The surface this binder covers is mostly helical, a mix of aromatic and aliphatic side chains with charged ones among them. It belongs to Sigma-70 region 2 from Firmicutes bacterium CAG:582, and the binder is a 64-residue minibinder with two helices.

Target sequence: MKERFNELYQLYKNDIYRLAYSYLLNEQDSEDVIQKVYIKLYNNKKILTLSNDEAKRWLFRICINESKDILKSPWKKLKTTITNDVKDNKTKDDSLVDALNNINPDYRIPLYLFYYEGYSIKEIAKQLKKSESAIKMRLLRGKEALRKEMGGSINE

Starting binder: MKTKEEIEEEILDSYVQLFINALKYAIKEARNGGKPLPEEELKKFRERRKKIKKKIKELEKELE

The two are predicted to dock like this:
Amino acid sequence: MKERFNELYQLYKNDIYRLAYSYLLNEQDSEDVIQKVYIKLYNNKKILTLSNDEAKRWLFRICINESKDILKSPWKKLKTTITNDVKDNKTKDDSLVDALNNINPDYRIPLYLFYYEGYSIKEIAKQLKKSESAIKMRLLRGKEALRKEMGGSINE
Amino acid sequence: MKTKEEIEEEILDSYVQLFINALKYAIKEARNGGKPLPEEELKKFRERRKKIKKKIKELEKELE
């Protein structure tokens, strides 16, 4: 059981971090989500007996739920205001990263799963508990949102 | 000769490439303790961004 827990941790910790970060766009919140995900894994021994693919899907589901909870929290709005100092890392790429924040997570996450991670429409639909047609619509609307939010920087 | 619909789709796909490049940069910076990435690595992200922006400008010219 400890060996299987460590195996799943090593296999998927980076995947969970990237998924959480694509939701939250915040290092500390993403690390907090990872902690919560793996605490739940530790307390759910049945998941340790599943195949790697099934365990990964469960871990992603927990990651998504925890990330959404953070985004809906009143403390998230207060925390974002206080942590504007995170942008003290002065790079010229900050405008594109800021544009990521302006993309609704409902669009950003299907785009991330499809184009970054290479999931199929069917896999994304299953993971997000949406129809395939809803995912296709979110991908299209997401691309249109990207054009709107990033279009102003093309000449920069 | 490409149709207007084909050009529009290439523009949208290019904005997806901009999104992915920006996200890869943001994730790597966050994993670097919030510190700026080495200049060599930043140069790669900036060069890819410039290439994608140039492609978008070219495609938008083709629309008229």

All structures and effects on binding here are a prediction model's estimates, and none has been measured. Each round edits the current lead, initially the starting binder, and is judged against it.

What does A30E do in the binder's first helix? It is expected to hurt. Ala30 rests against the target's Tyr21 and Glu27. Glutamate also reaches Tyr17, but brings its negative charge close to Glu27, and that repulsion probably outweighs the added contact.

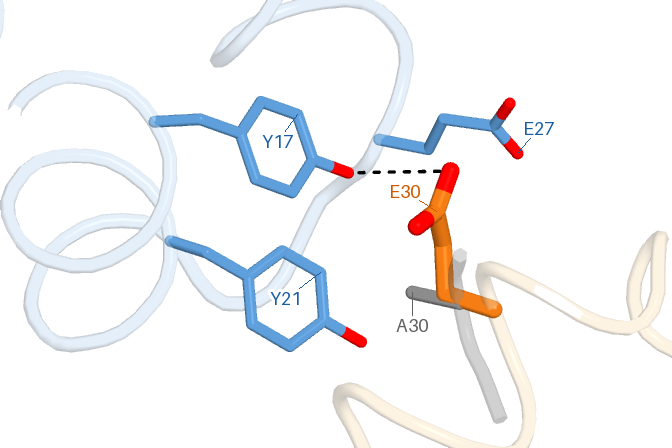
A30E beside the target's Tyr17, Tyr21 and Glu27, with the old side chain gray, the new one orange and target residues blue. Throughout, dashed lines are the polar contacts of just the one model drawn; only those that persist from model to model count as bonds in the text.

How does F19A, midway along that helix, fare? It is predicted to weaken binding greatly. The binder's Phe19 nestles among the target's Leu100, Arg108, Leu111 and Leu146. Alanine yields no reliable placement of the binder, presumably because a methyl group leaves this largely greasy pocket empty.

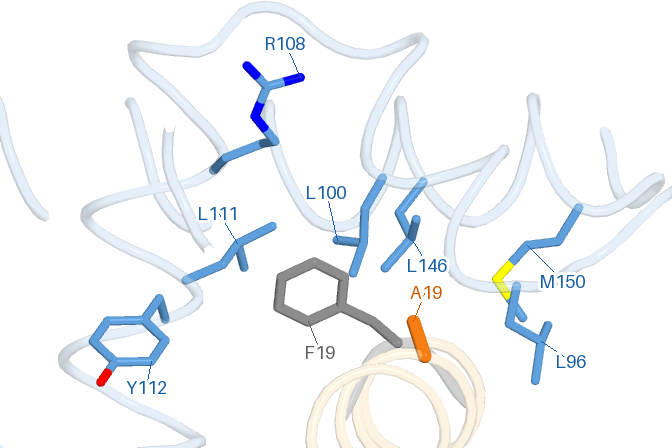
F19A amid target residues including Leu100, Arg108, Leu111 and Leu146.

What about Y25H with E60M, an edit in each helix? The modelled interface deteriorates. Tyr25 lies against the target's Asp93 and Val97, whereas histidine holds no lasting contact. Glu60 forms a salt bridge with the target's Arg147, which uncharged methionine only grazes. Either loss could be responsible.

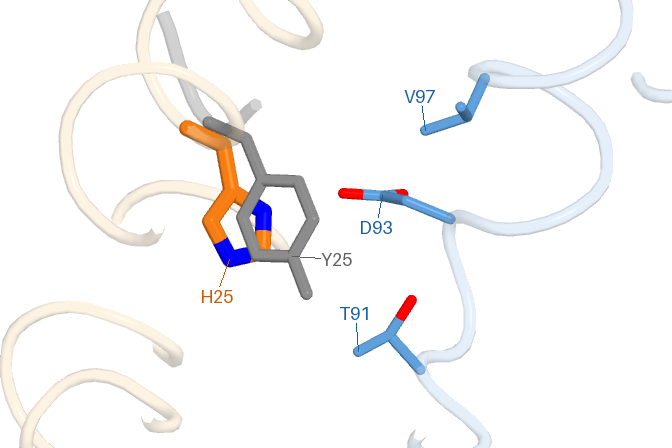
Y25H near the target's Thr91, Asp93 and Val97.

What happens with Y15W, one aromatic for another in the first helix? It is computed to be highly unfavorable. Tyr15 fits against the target's Leu146, Arg147, Met150, Gly151 and Ile154. With tryptophan the binder's position becomes uncertain, suggesting that the double ring is too bulky for this slot.

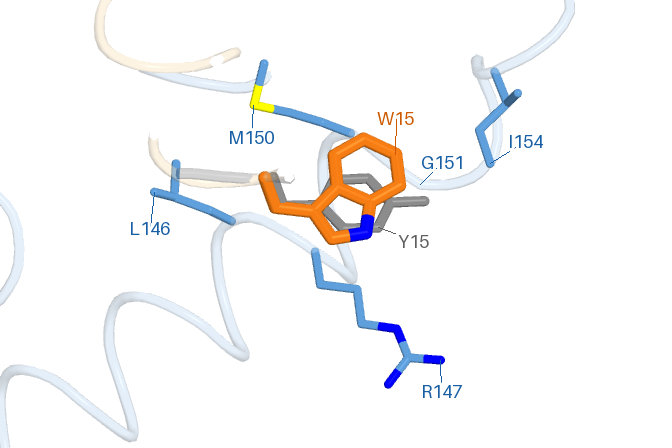
Y15W with the target's Leu146, Arg147, Met150, Gly151 and Ile154.

How does the first helix take V16F and A26F together? This variant is predicted to bind far more weakly. Val16 touches the target's Tyr115 and Lys143, and Ala26 its Tyr21. With both enlarged, no dependable complex emerges. Crowding is plausible, though it could come from either ring.

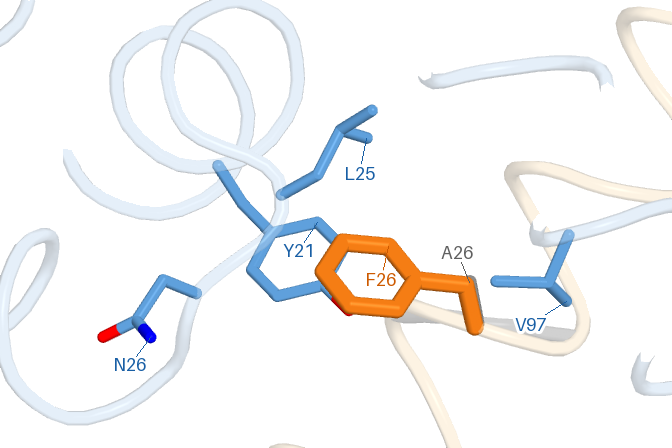
A26F, laid onto the earlier design's pose, near the target's Tyr21, Leu25 and Val97.

What do I56A and K57E do in the second helix? The pair is expected to hurt. Both original residues lean on the target's Ile154, and Lys57 also meets Asn155. Neither replacement keeps a steady contact, and the binder's Asp13 loses its salt bridge to Lys143. The effects of the two edits cannot be separated.

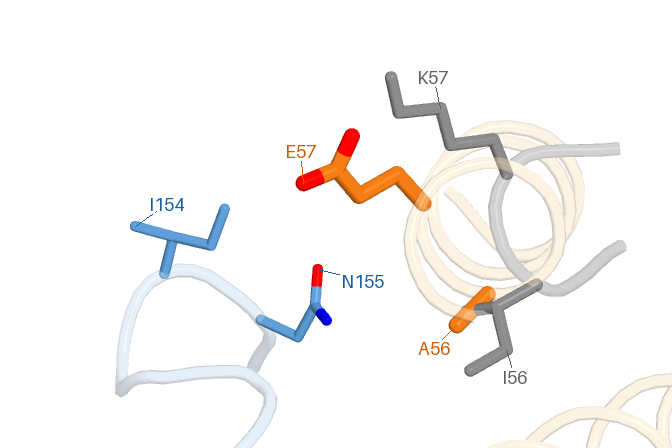
I56A and K57E by the target's Ile154 and Asn155.

Back in the first helix, what comes of F19L? The modelled interface deteriorates sharply. As with alanine, the binder finds no convincing placement. Leucine is hydrophobic too, so the target's pocket around Leu100 and Leu111 seems to need the size or flat shape of phenylalanine.

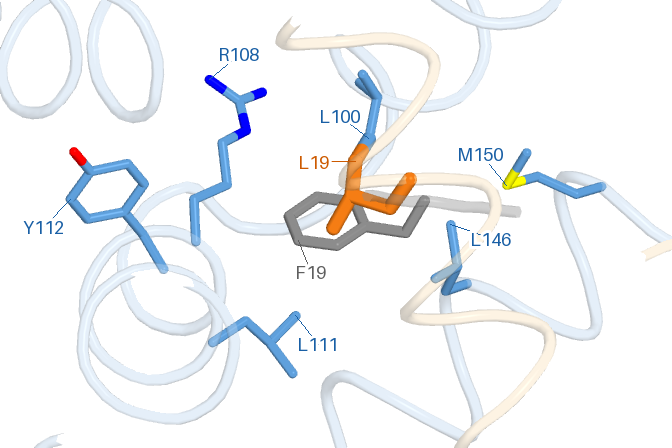
F19L amid target residues including Leu100, Leu111 and Leu146.

What about R46K, which keeps a positive charge in the second helix? It is predicted to weaken binding severely. Arg46 only brushes the target's Asp93 at this stage, yet lysine leaves the whole arrangement in doubt. So faint a contact does not explain the result.

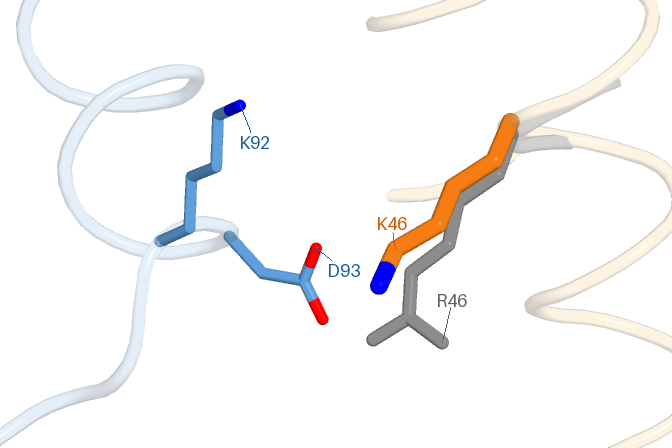
R46K near the target's Lys92 and Asp93.

And the opposite exchange farther along, K57R? It is predicted to strengthen binding, and this design becomes the current lead. Arginine retains lysine's contacts with the target's Ile154 and Asn155 and adds a hydrogen bond to the Ile154 backbone. Its longer reach and extra donor groups probably make that possible.

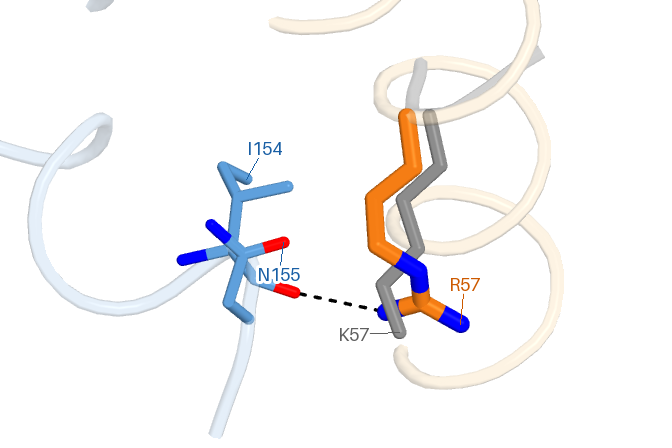
K57R beside the target's Ile154 and Asn155.

What does I20L change in the first helix? It is computed to be favorable and joins K57R in the current lead. Both side chains lie against the target's Tyr115 and Tyr116, so the contacts alone offer no explanation. Leucine may fit the rings better, and it generally suits helices better than isoleucine.

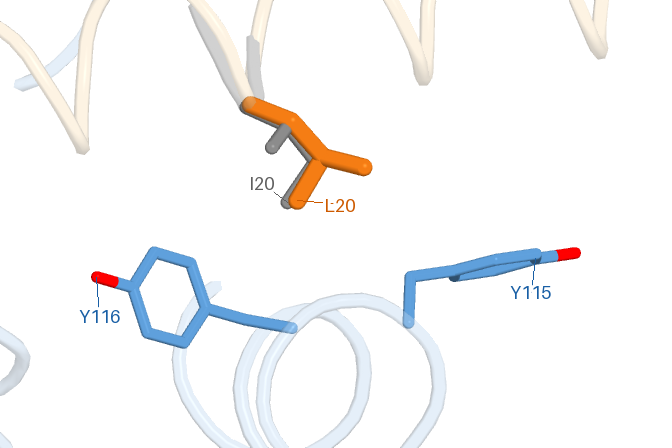
I20L against the target's Tyr115 and Tyr116.

How do L12F and L18A fare together in the same helix? They are expected to hurt badly. The binder's Leu12 sits against the target's Lys143 and Arg147, and its Leu18 against Met150. The variant has no trustworthy bound position. Added bulk at one site or a gap at the other could be the cause.

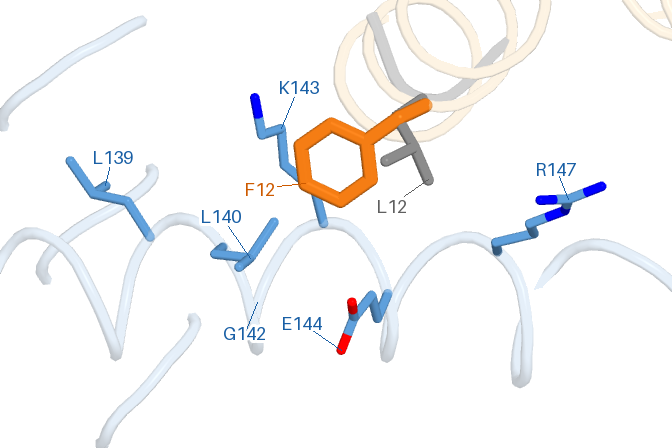
L12F, laid onto the earlier design's pose, near target residues including Lys143 and Arg147.

What about L12K alone? This design is predicted to bind much more weakly. Lysine still touches the target's Lys143 but loses Arg147. Leucine can cover the hydrocarbon stems of both residues, whereas lysine brings another positive charge between them, a likely source of repulsion.

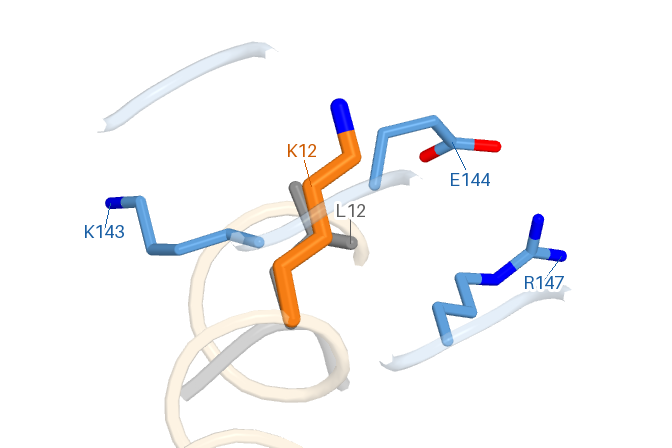
L12K with the target's Lys143, Glu144 and Arg147.

What follows from K24M with I27G, later in the first helix? The modelled interface improves, and both edits enter the current lead. Lys24 touches only the target's Tyr116, while methionine also reaches Arg18 and Tyr112. Glycine gives up isoleucine's contacts with Arg18, Tyr21 and Tyr116, but its backbone hydrogen-bonds to Tyr17.

Elsewhere, the binder's Val16 gains the target's Leu146, Phe19 gains Met150, and Leu23 trades Tyr112 for Tyr21. The helix may be settling closer, although neither edit can be credited alone.

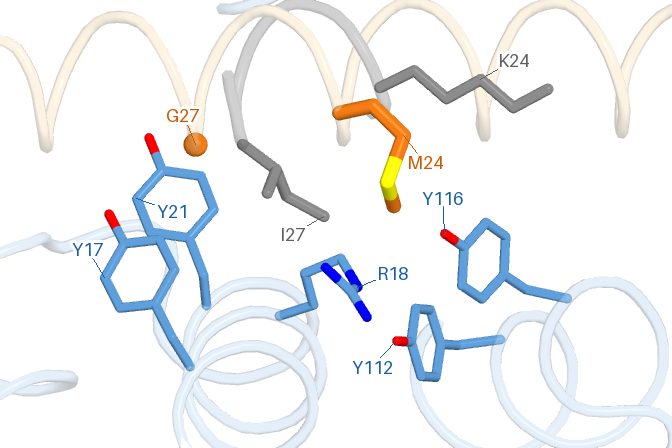
K24M and I27G among the target's Tyr17, Arg18, Tyr21, Tyr112 and Tyr116.

What is the effect of E8D, near the binder's beginning? Predicted binding is about the same, so the current lead stays. The shorter acid keeps the salt bridge to the target's Arg147. A bridge between the binder's Arg46 and the target's Asp93, present by now, disappears at no evident cost.

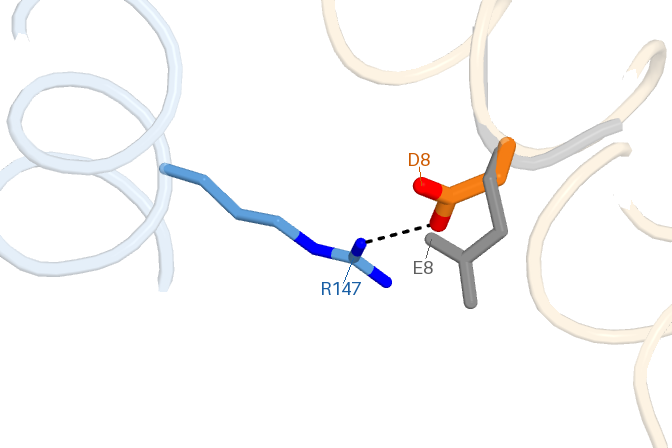
E8D beside the target's Arg147.

And E9A next door? It is computed to be roughly neutral and is not kept. Glu9 pairs with the target's Lys143, while alanine has no steady partner. That salt bridge seems to contribute little, as is common where water competes for charges.

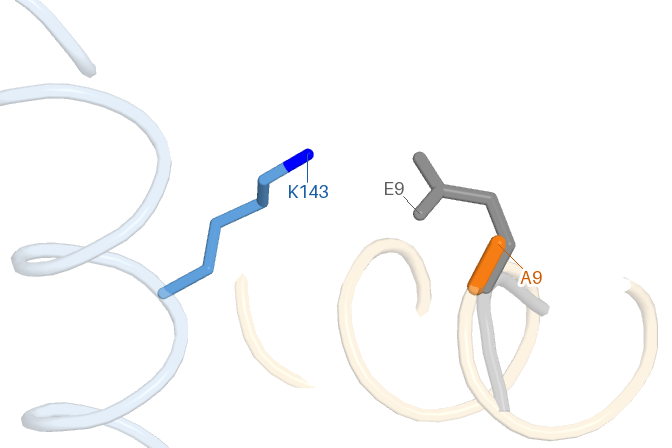
E9A near the target's Lys143.

What does L23Y do in the first helix? It is predicted to weaken binding substantially. Leu23 touches the target's Tyr21 and Ser22. Tyrosine adds Arg18, Leu100 and Tyr112, plus a hydrogen bond to the Arg18 backbone. However, the binder's Met24 loses Tyr112, Gly27 its hydrogen bond to Tyr17, and Ala30 its contact with Glu27. The ring may be prying that stretch of helix away.

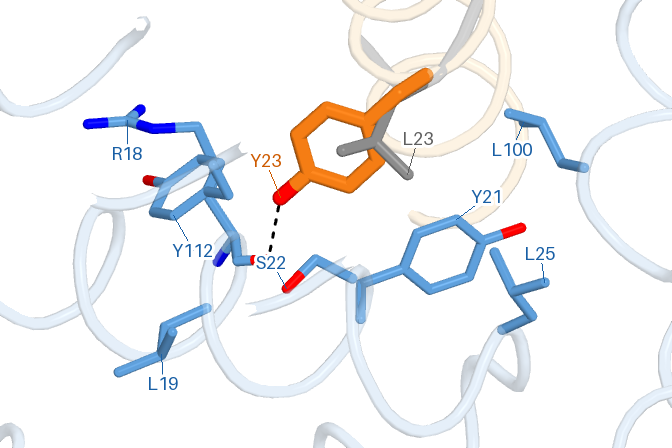
L23Y among target residues including Arg18, Tyr21, Ser22, Leu100 and Tyr112.

How does L20V compare, a helical turn earlier? It is expected to hurt. Valine keeps the target's Tyr116 but misses Tyr115, and the binder's Phe19 loses Met150, though Leu23 regains Tyr112. Valine appears too short to span both tyrosines as leucine and isoleucine do.

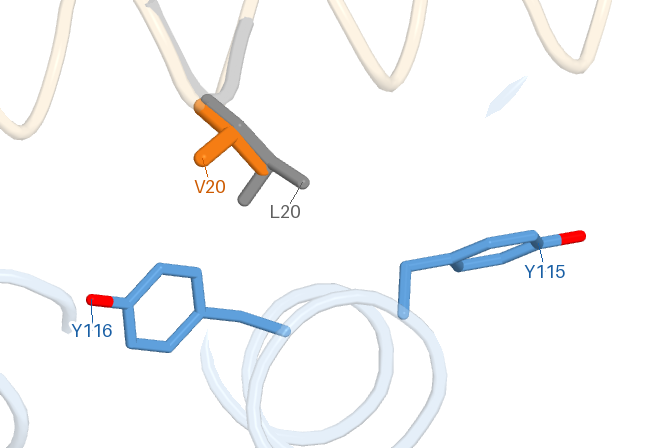
L20V by the target's Tyr115 and Tyr116.

What about A22F in the same helix? It is computed to be unfavorable. Ala22 meets the target's Leu96 and Leu100, and phenylalanine adds Tyr21 and Val97. The binder's Leu23, Ala30 and Arg31 also gain contacts, but its Leu18 loses Leu96, and Phe19 loses Leu111 and Met150. The extra bulk plausibly unseats Phe19 from its pocket.

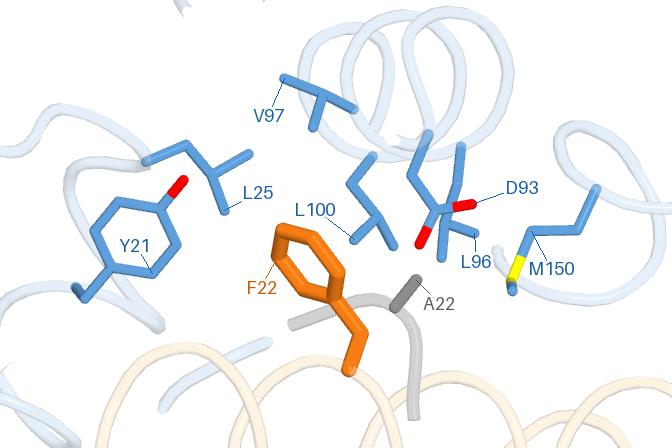
A22F near target residues including Tyr21, Leu96, Val97 and Leu100.

The best design overall carries I20L, K24M, I27G and K57R. It is predicted to bind far more tightly than the starting binder, and its interface is modelled with confidence.

Final binder: MKTKEEIEEEILDSYVQLFLNALMYAGKEARNGGKPLPEEELKKFRERRKKIKKKIRELEKELE

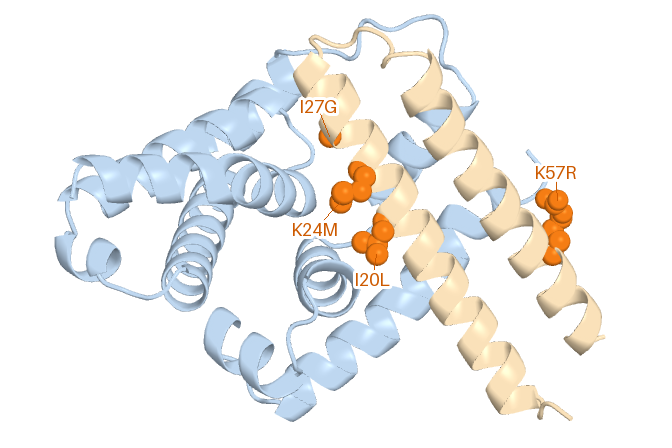
The final complex, with the target pale blue, the binder pale orange and side chains that differ from the start as orange spheres.

So what does this target want? The predictions favor a closely fitted hydrophobic face on the binder's first helix: Phe19 in the pocket formed by the target's Leu100, Leu111 and Leu146, Tyr15 against Met150 and Ile154, Leu12 across Lys143 and Arg147, and Leu20 spanning Tyr115 and Tyr116. Farther along, they favor a small Ala22, a medium-sized Leu23, and Met24 paired with Gly27. On the second helix they prefer arginine at 46 and at 57, where it can hydrogen-bond to the target's backbone. The acids at binder positions 8 and 9 look more forgiving.

The predictions argue against shrinking the binder's side chains at 19 or 20, enlarging those at 15, 22 or 23, and placing like charges together, as with lysine at 12 or glutamate at 30. Extra contacts appear worthwhile only when the rest of the helix stays seated.